The binder, a nanobody, covered a mixed surface of strands, loops and a little helix on a KOW domain-containing protein from Monoglobus. Aliphatic side chains lay there among lysines and small polar residues.

Target sequence: MTDLIESKLTVGDIVKSTAGRGSGRIYLVVKSLENGYVYISDGKTRKINNAKLKKNKHLVKLGNINDLDFLDAPGGTADAEIRKILKEV

Starting nanobody: QVQLVESGGGLVQAGGSLRLSCGASGTISNDNLMGWYRQASGKQRELVASIFGKTVTDYADSVKGRFTISRDNAKNTVYLQMNSLKPEDTAVYYCKAVIFEDEDPSVYWGQGTQVTVSS

The predicted pose of the binder on its target:
Amino acid sequence: MTDLIESKLTVGDIVKSTAGRGSGRIYLVVKSLENGYVYISDGKTRKINNAKLKKNKHLVKLGNINDLDFLDAPGGTADAEIRKILKEV
Amino acid sequence: QVQLVESGGGLVQAGGSLRLSCGASGTISNDNLMGWYRQASGKQRELVASIFGKTVTDYADSVKGRFTISRDNAKNTVYLQMNSLKPEDTAVYYCKAVIFEDEDPSVYWGQGTQVTVSS
């Protein structure tokens, strides 16, 4: 049984990193790739325009958000909304 | 080490309700990912609902709108309120805790409680 790692992460998932320098930090998935990788952002140290590439197996899904319209907004607005979402976690 | 004990399972008629409880020994904090999984006879264990912190939740599509996961920090207990139960909800329900103390998360499971929904 794969207890920790989701086989697929999607845009809008809230995740916790379990490996590397960002271990223990919480991020939002902002782009999903086919090969078991995603881009993650926290809207501050990794803004949406400089999202971090991360393997799915190094992430644990905590939950997800439904409204993703803000991801199409200008970068500063998108980053602010990411920060707001993650502050509540 | 954390020990998880489920309670509240039983036999209930379709359309009925049950509330499952998962009590944890030791220290459980808001930084834990808590969840309910279920396994029907002959099937793989599947996620039902999870909660991280106070408000970050996830639900299987098959239970959305009918089941609610919640947490009582003072009692170190996680609940699953199950409403509008259907025969297909029949399964053993397991509590799971994921503890993020350092880099490597630790995973703990309860022994399970049977839920049987008769038609």

Residues were numbered sequentially along each chain, without an antibody scheme. Every structure and effect described here was computed, with designs judged at their predicted interface, and nothing was measured. All mutations were in the binder, and each mutant was built from and compared with the best design so far, called the reference.

For the L33V+F52P+K96T mutant, predicted binding deteriorated sharply. L33 in CDR1 had rested on target L62, F52 in CDR2 on target I26, L62 and V89, and K96 in CDR3 had hydrogen-bonded to the backbone of target D3. No reliable pose emerged, perhaps because all three contacts were disturbed together.

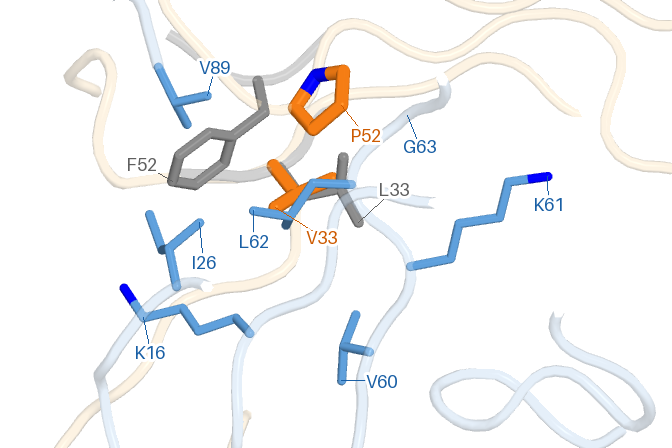
F52P and L33V overlaid on the reference pose near target I26, L62 and V89, with old side chains gray, new ones orange and target residues blue. Throughout, dashed lines are the polar contacts of just the one model drawn; the description keeps to bonds found in a majority of the models.

L33F+D58G+F100Y was expected to lower affinity greatly, and the mutant could not be placed with confidence. Binder D58 had formed a salt bridge with target K61, which glycine cannot supply. F100 in CDR3 had lain against target K16, V60 and L62, so the enlarged residues at 33 and 100 may also have crowded that leucine.

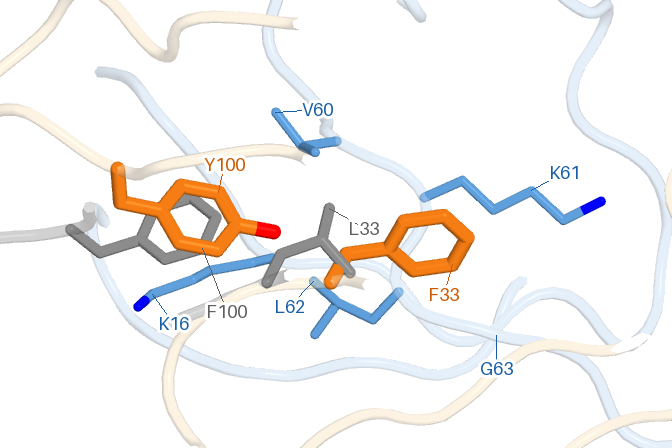
F100Y and L33F beside target K16, V60 and L62.

The T57E+F100D+P105V mutant was predicted to bind far more weakly than the reference, with no dependable pose. Binder T57 had only grazed target G63 and N64, while P105 had sat on target L4 and T18. Trading the ring of F100 for a carboxylate beside hydrophobic side chains was a plausible cause.

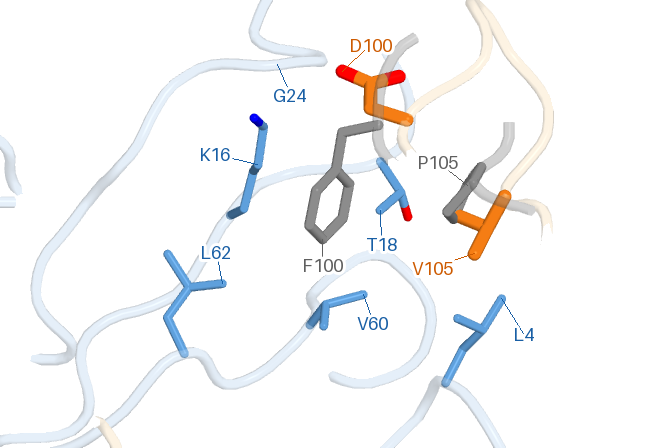
F100D and P105V overlaid on the reference pose near target L4, T18, V60 and L62.

With D31M+L33Y+F100R, modelled binding fell steeply and the pose became uncertain. Binder D31 had been at the fringe of target K16. The mutations removed a negative charge near that lysine and added a positive one, a potentially repulsive arrangement, while also enlarging the residue facing target L62.

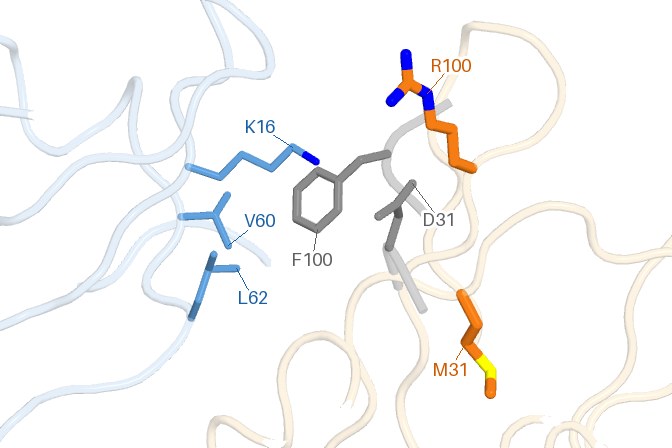
F100R and D31M overlaid on the reference pose near target K16, V60 and L62.

F52Y+E101D was expected to raise affinity, and this mutant became the reference. Y52 kept the ring's packing on target I26, L62 and V89 and added a hydrogen bond to target K16. Binder V56 also reached target I14, and binder T57 paired backbones with target N64. Position 101 made no lasting contact in either form, so the new hydroxyl seemed the likelier contributor.

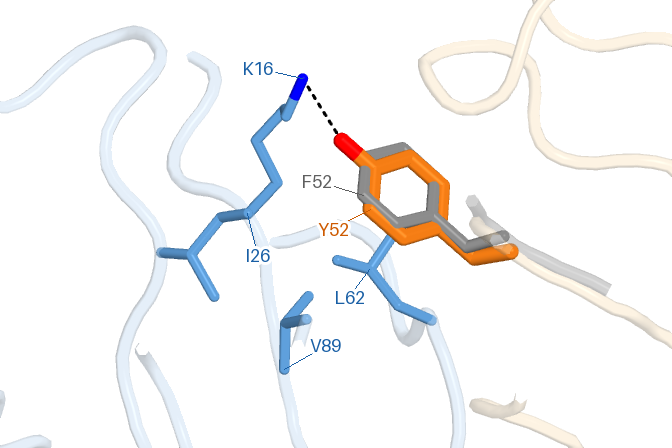
F52Y among target K16, I26, L62 and V89.

The Y52F+V98W+F100L mutant was predicted to bind much less well, and no trustworthy complex formed. It gave up the hydroxyl that bonded target K16, put a bulky indole where V98 had met target L4, and removed the ring at 100. Because F52 had supported a pose in the starting design, the CDR3 mutations probably shared the blame.

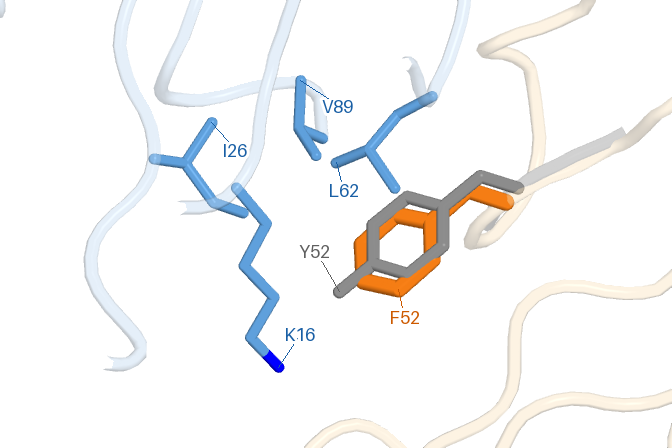
Y52F beside target K16, I26, L62 and V89.

For V56L+D102G+P105I, predicted binding improved, and all three mutations were carried forward. L56 met the same target residues as valine had (I14, L62, G63 and V89), possibly filling the space better. Where D102 had only brushed target S23, the flexible G102 hydrogen-bonded to it through its backbone. I105 kept target T18 and exchanged target L4 for M1, while binder W109 lost its packing on target D3.

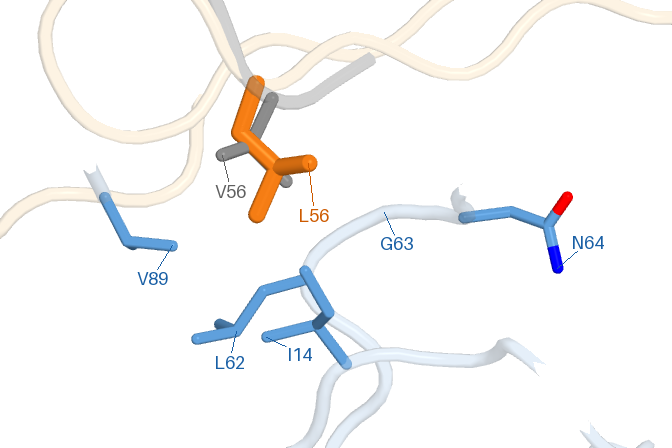
V56L against target I14, L62, G63 and V89.

Y52N+T57A was expected to cost a great deal of affinity, and it left the binder's position unresolved. T57 had by then only marginal contact with the target, whereas Y52 both bonded target K16 and covered the hydrophobic patch beside it. Asparagine can form hydrogen bonds but presumably lacked the reach and surface to do both jobs.

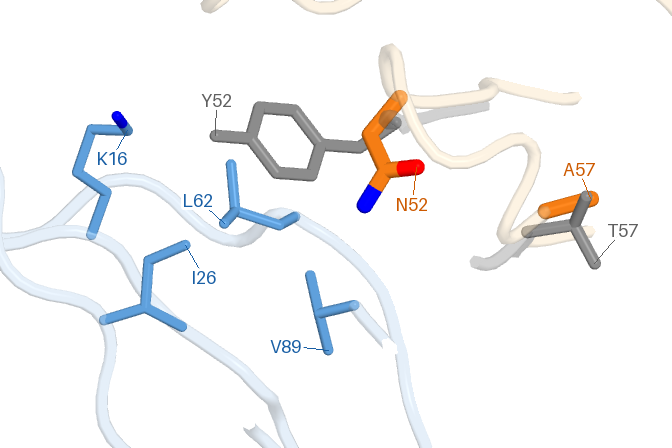
Y52N and T57A overlaid on the reference pose, with target K16, I26, L62 and V89.

The D58N+V98L+S106N mutant was predicted to bind more weakly than the reference. Neutral N58 lost the salt bridge to target K61 and merely skimmed K61, G63 and N64. L98 only brushed target L4 and V60, where valine had packed on L4, and position 106 stayed out of steady contact. Two interactions had thus loosened with little in return.

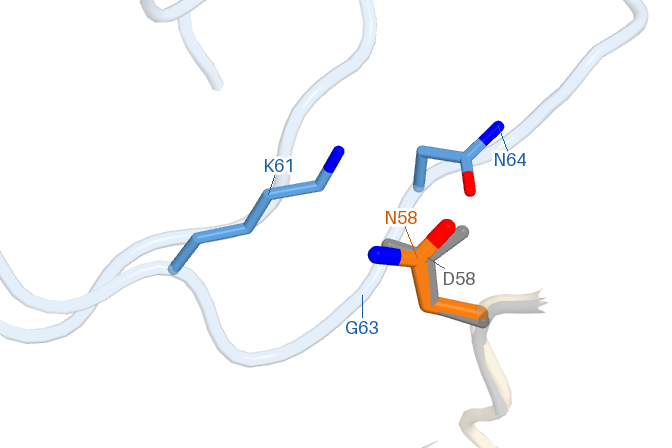
D58N near target K61, G63 and N64.

With S29T+M34L+I99F, modelled binding strengthened, giving a new reference. None of these positions touched the target consistently before or after, although binder E103 gained packing on target A19. The mutations may have adjusted CDR1 and CDR3 indirectly, but their own contacts did not explain the gain.

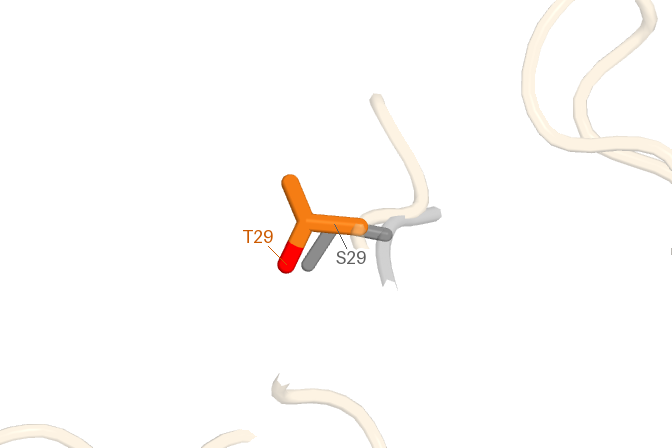
S29T, with no target residue close enough to be drawn.

L33H+D58N+I105V was expected to increase affinity, and the mutations were retained. H33 stayed against target L62 and added a hydrogen bond to its backbone. N58 gave up the salt bridge to target K61, but this time packed on target G63 and bonded both the backbone and side chain of target N64. V105, like I105 in the reference, rested on target L4 and T18.

Elsewhere, binder T55 bonded the backbone of target E88 and binder E103 reached target T18, while Y52 lost its packing on target K16 but kept the hydrogen bond. Having now appeared in both a predicted loss and a predicted gain, D58N seemed to depend on the residues around it.

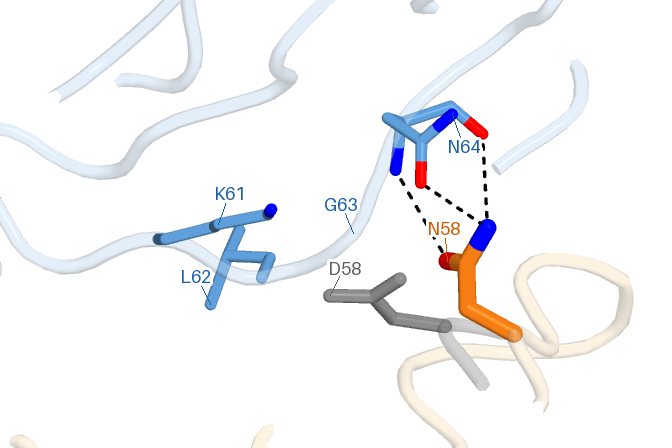
D58N alongside target K61, L62, G63 and N64.

The D31Y+N58D+G102P mutant was predicted to bind far more weakly. D58 recovered the salt bridge to target K61 but lost the bonds to target N64. Y31 made no stable contact, whereas D31 had by then been ion-paired with target K16. P102, which has no backbone NH and stiffens a loop, lost the bond to target S23. Binder T55 also let go of target E88, and E103 lost its packing on target T18 and A19, so one restored salt bridge apparently could not cover the losses.

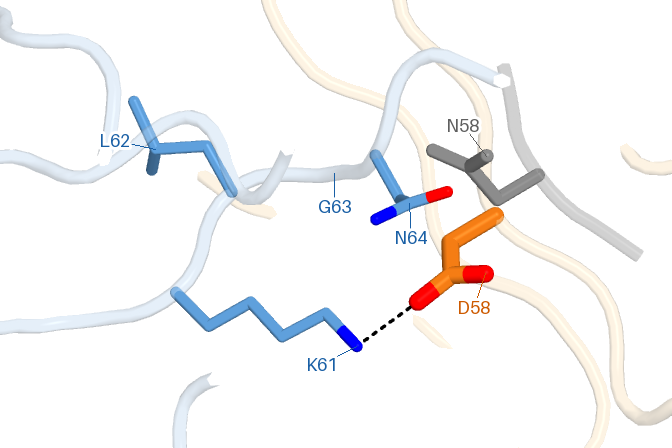
N58D alongside target K61, L62, G63 and N64.

For T55A+L56N+F100Y, predicted binding dropped heavily, and no convincing pose was found. Alanine lacked the hydroxyl with which T55 could bond the backbone of target E88, and asparagine put a polar amide where L56 had covered target I14, L62 and V89. F100Y again accompanied a large loss, though again in company.

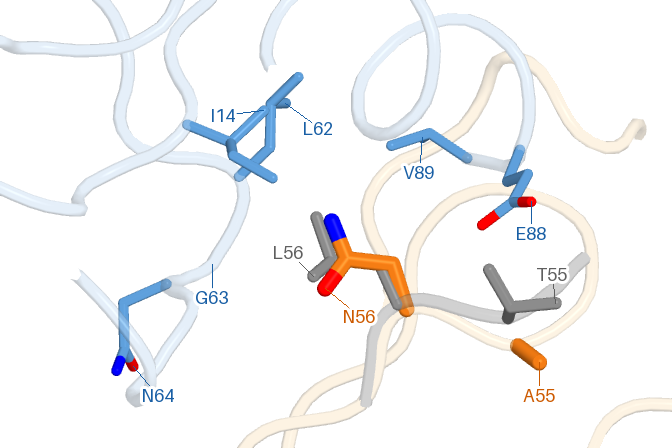
L56N and T55A overlaid on the reference pose near target I14, L62, E88 and V89.

Y52D+K54P+E103Y was expected to reduce affinity severely, and the complex was poorly defined. Binder K54 had scarcely met target V89, but the other two positions were well engaged. Y52 had covered the hydrophobic patch, and E103 had packed on target T18 and A19 while hydrogen-bonding to target G20 and S23. CDR2 and CDR3 may therefore have lost their hold together.

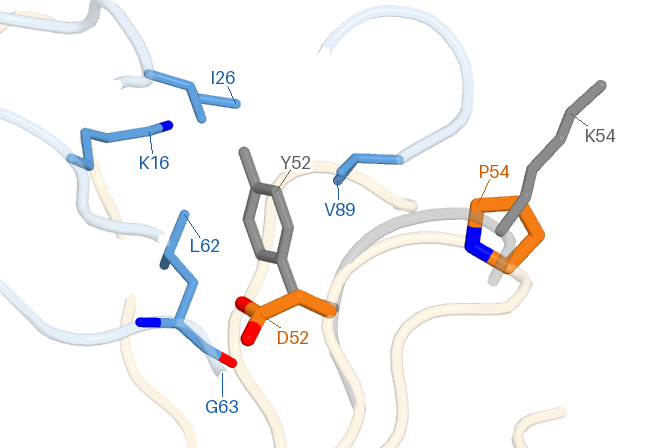
Y52D and K54P overlaid on the reference pose near target K16, I26, L62 and V89.

The Y52D+L56D mutant was predicted to bind much more weakly and had no credible pose. Both original side chains had lain on target L62 and V89. Burying two short carboxylates there would carry a high desolvation cost, which the nearby target K16 was unlikely to repay.

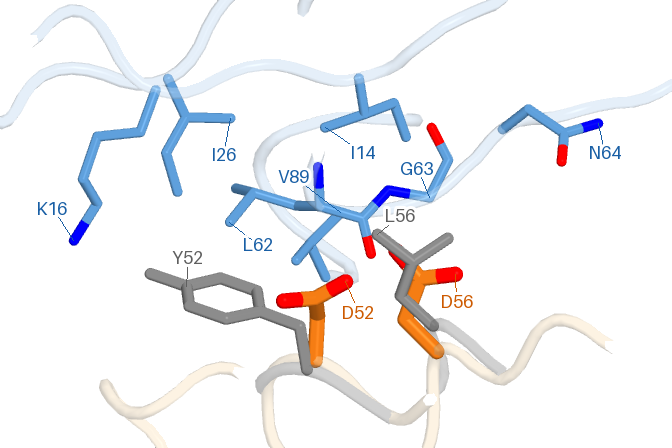
L56D and Y52D overlaid on the reference pose near target I14, K16, I26, L62 and V89.

With S50G+Y52W+G102S, modelled binding declined greatly and the pose was in doubt. Binder S50 had only just reached target L62. Tryptophan kept position 52 aromatic, but was bulkier and lacked the hydroxyl that bonded target K16. Serine may also have disfavored the backbone shape with which G102 bonded target S23.

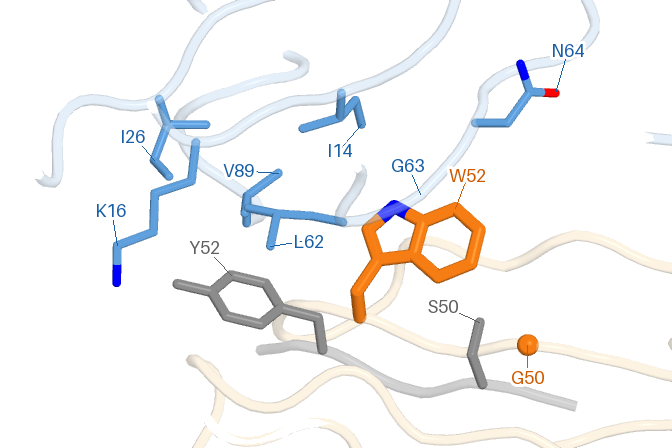
Y52W and S50G near target K16, I26, L62 and V89.

D31G+F100W+E103V was expected to weaken affinity drastically, and the binder could not be located reliably. Glycine removed the charge that paired with target K16, and valine replaced the glutamate that had lain along the target loop from T18 to S23. Tryptophan may have been too large for the place F100 held against target K16, V60 and L62.

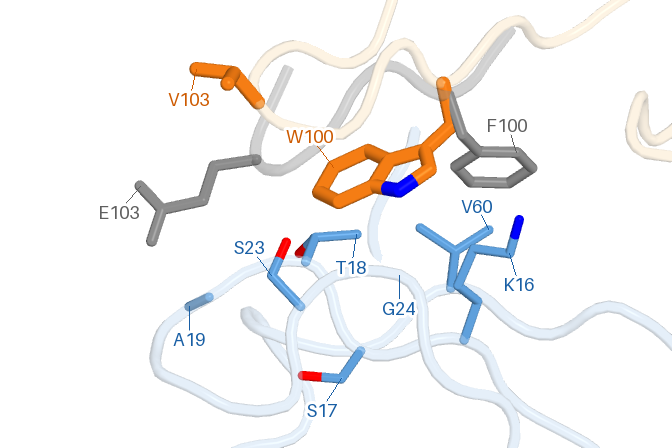
F100W and E103V overlaid on the reference pose near target K16, T18, A19, S23 and V60.

The best design overall was the reference established by L33H+D58N+I105V. Relative to the start it carried S29T+L33H+M34L+F52Y+V56L+D58N+I99F+E101D+D102G+P105V. It was predicted to bind far better than the starting nanobody, through a confidently modelled interface.

Final nanobody: QVQLVESGGGLVQAGGSLRLSCGASGTITNDNHLGWYRQASGKQRELVASIYGKTLTNYADSVKGRFTISRDNAKNTVYLQMNSLKPEDTAVYYCKAVFFDGEDVSVYWGQGTQVTVSS

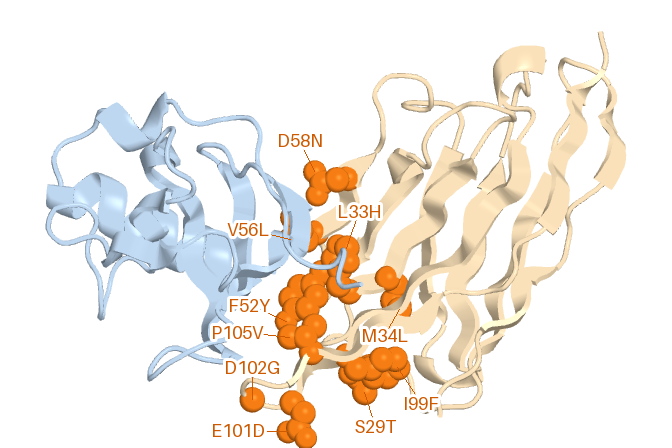
The final complex, with the target pale blue, the binder pale orange and side chains that differ from the start shown as orange spheres.

The predictions favored a hydrophobic center around target L62, covered by binder Y52, L56 and F100. Tyrosine suited position 52, apparently by packing and bonding target K16 at once, while position 56 did well with an aliphatic side chain. Every mutant that replaced F100 fared far worse in the models, although mutations always came in groups and no single one was isolated.

Around that center, the predictions favored polar partners: binder D31 for target K16, H33 and T55 for the backbones of target L62 and E88, and, in the final setting, N58 for target N64. In CDR3 they favored a flexible G102 and E103 along the target loop from T18 to S23, with compact valines at 105 and 107 against target L4. They argued against charged or small polar residues at 52, 56 and 100, tryptophan at 52 or 100, and proline at 52 or 102.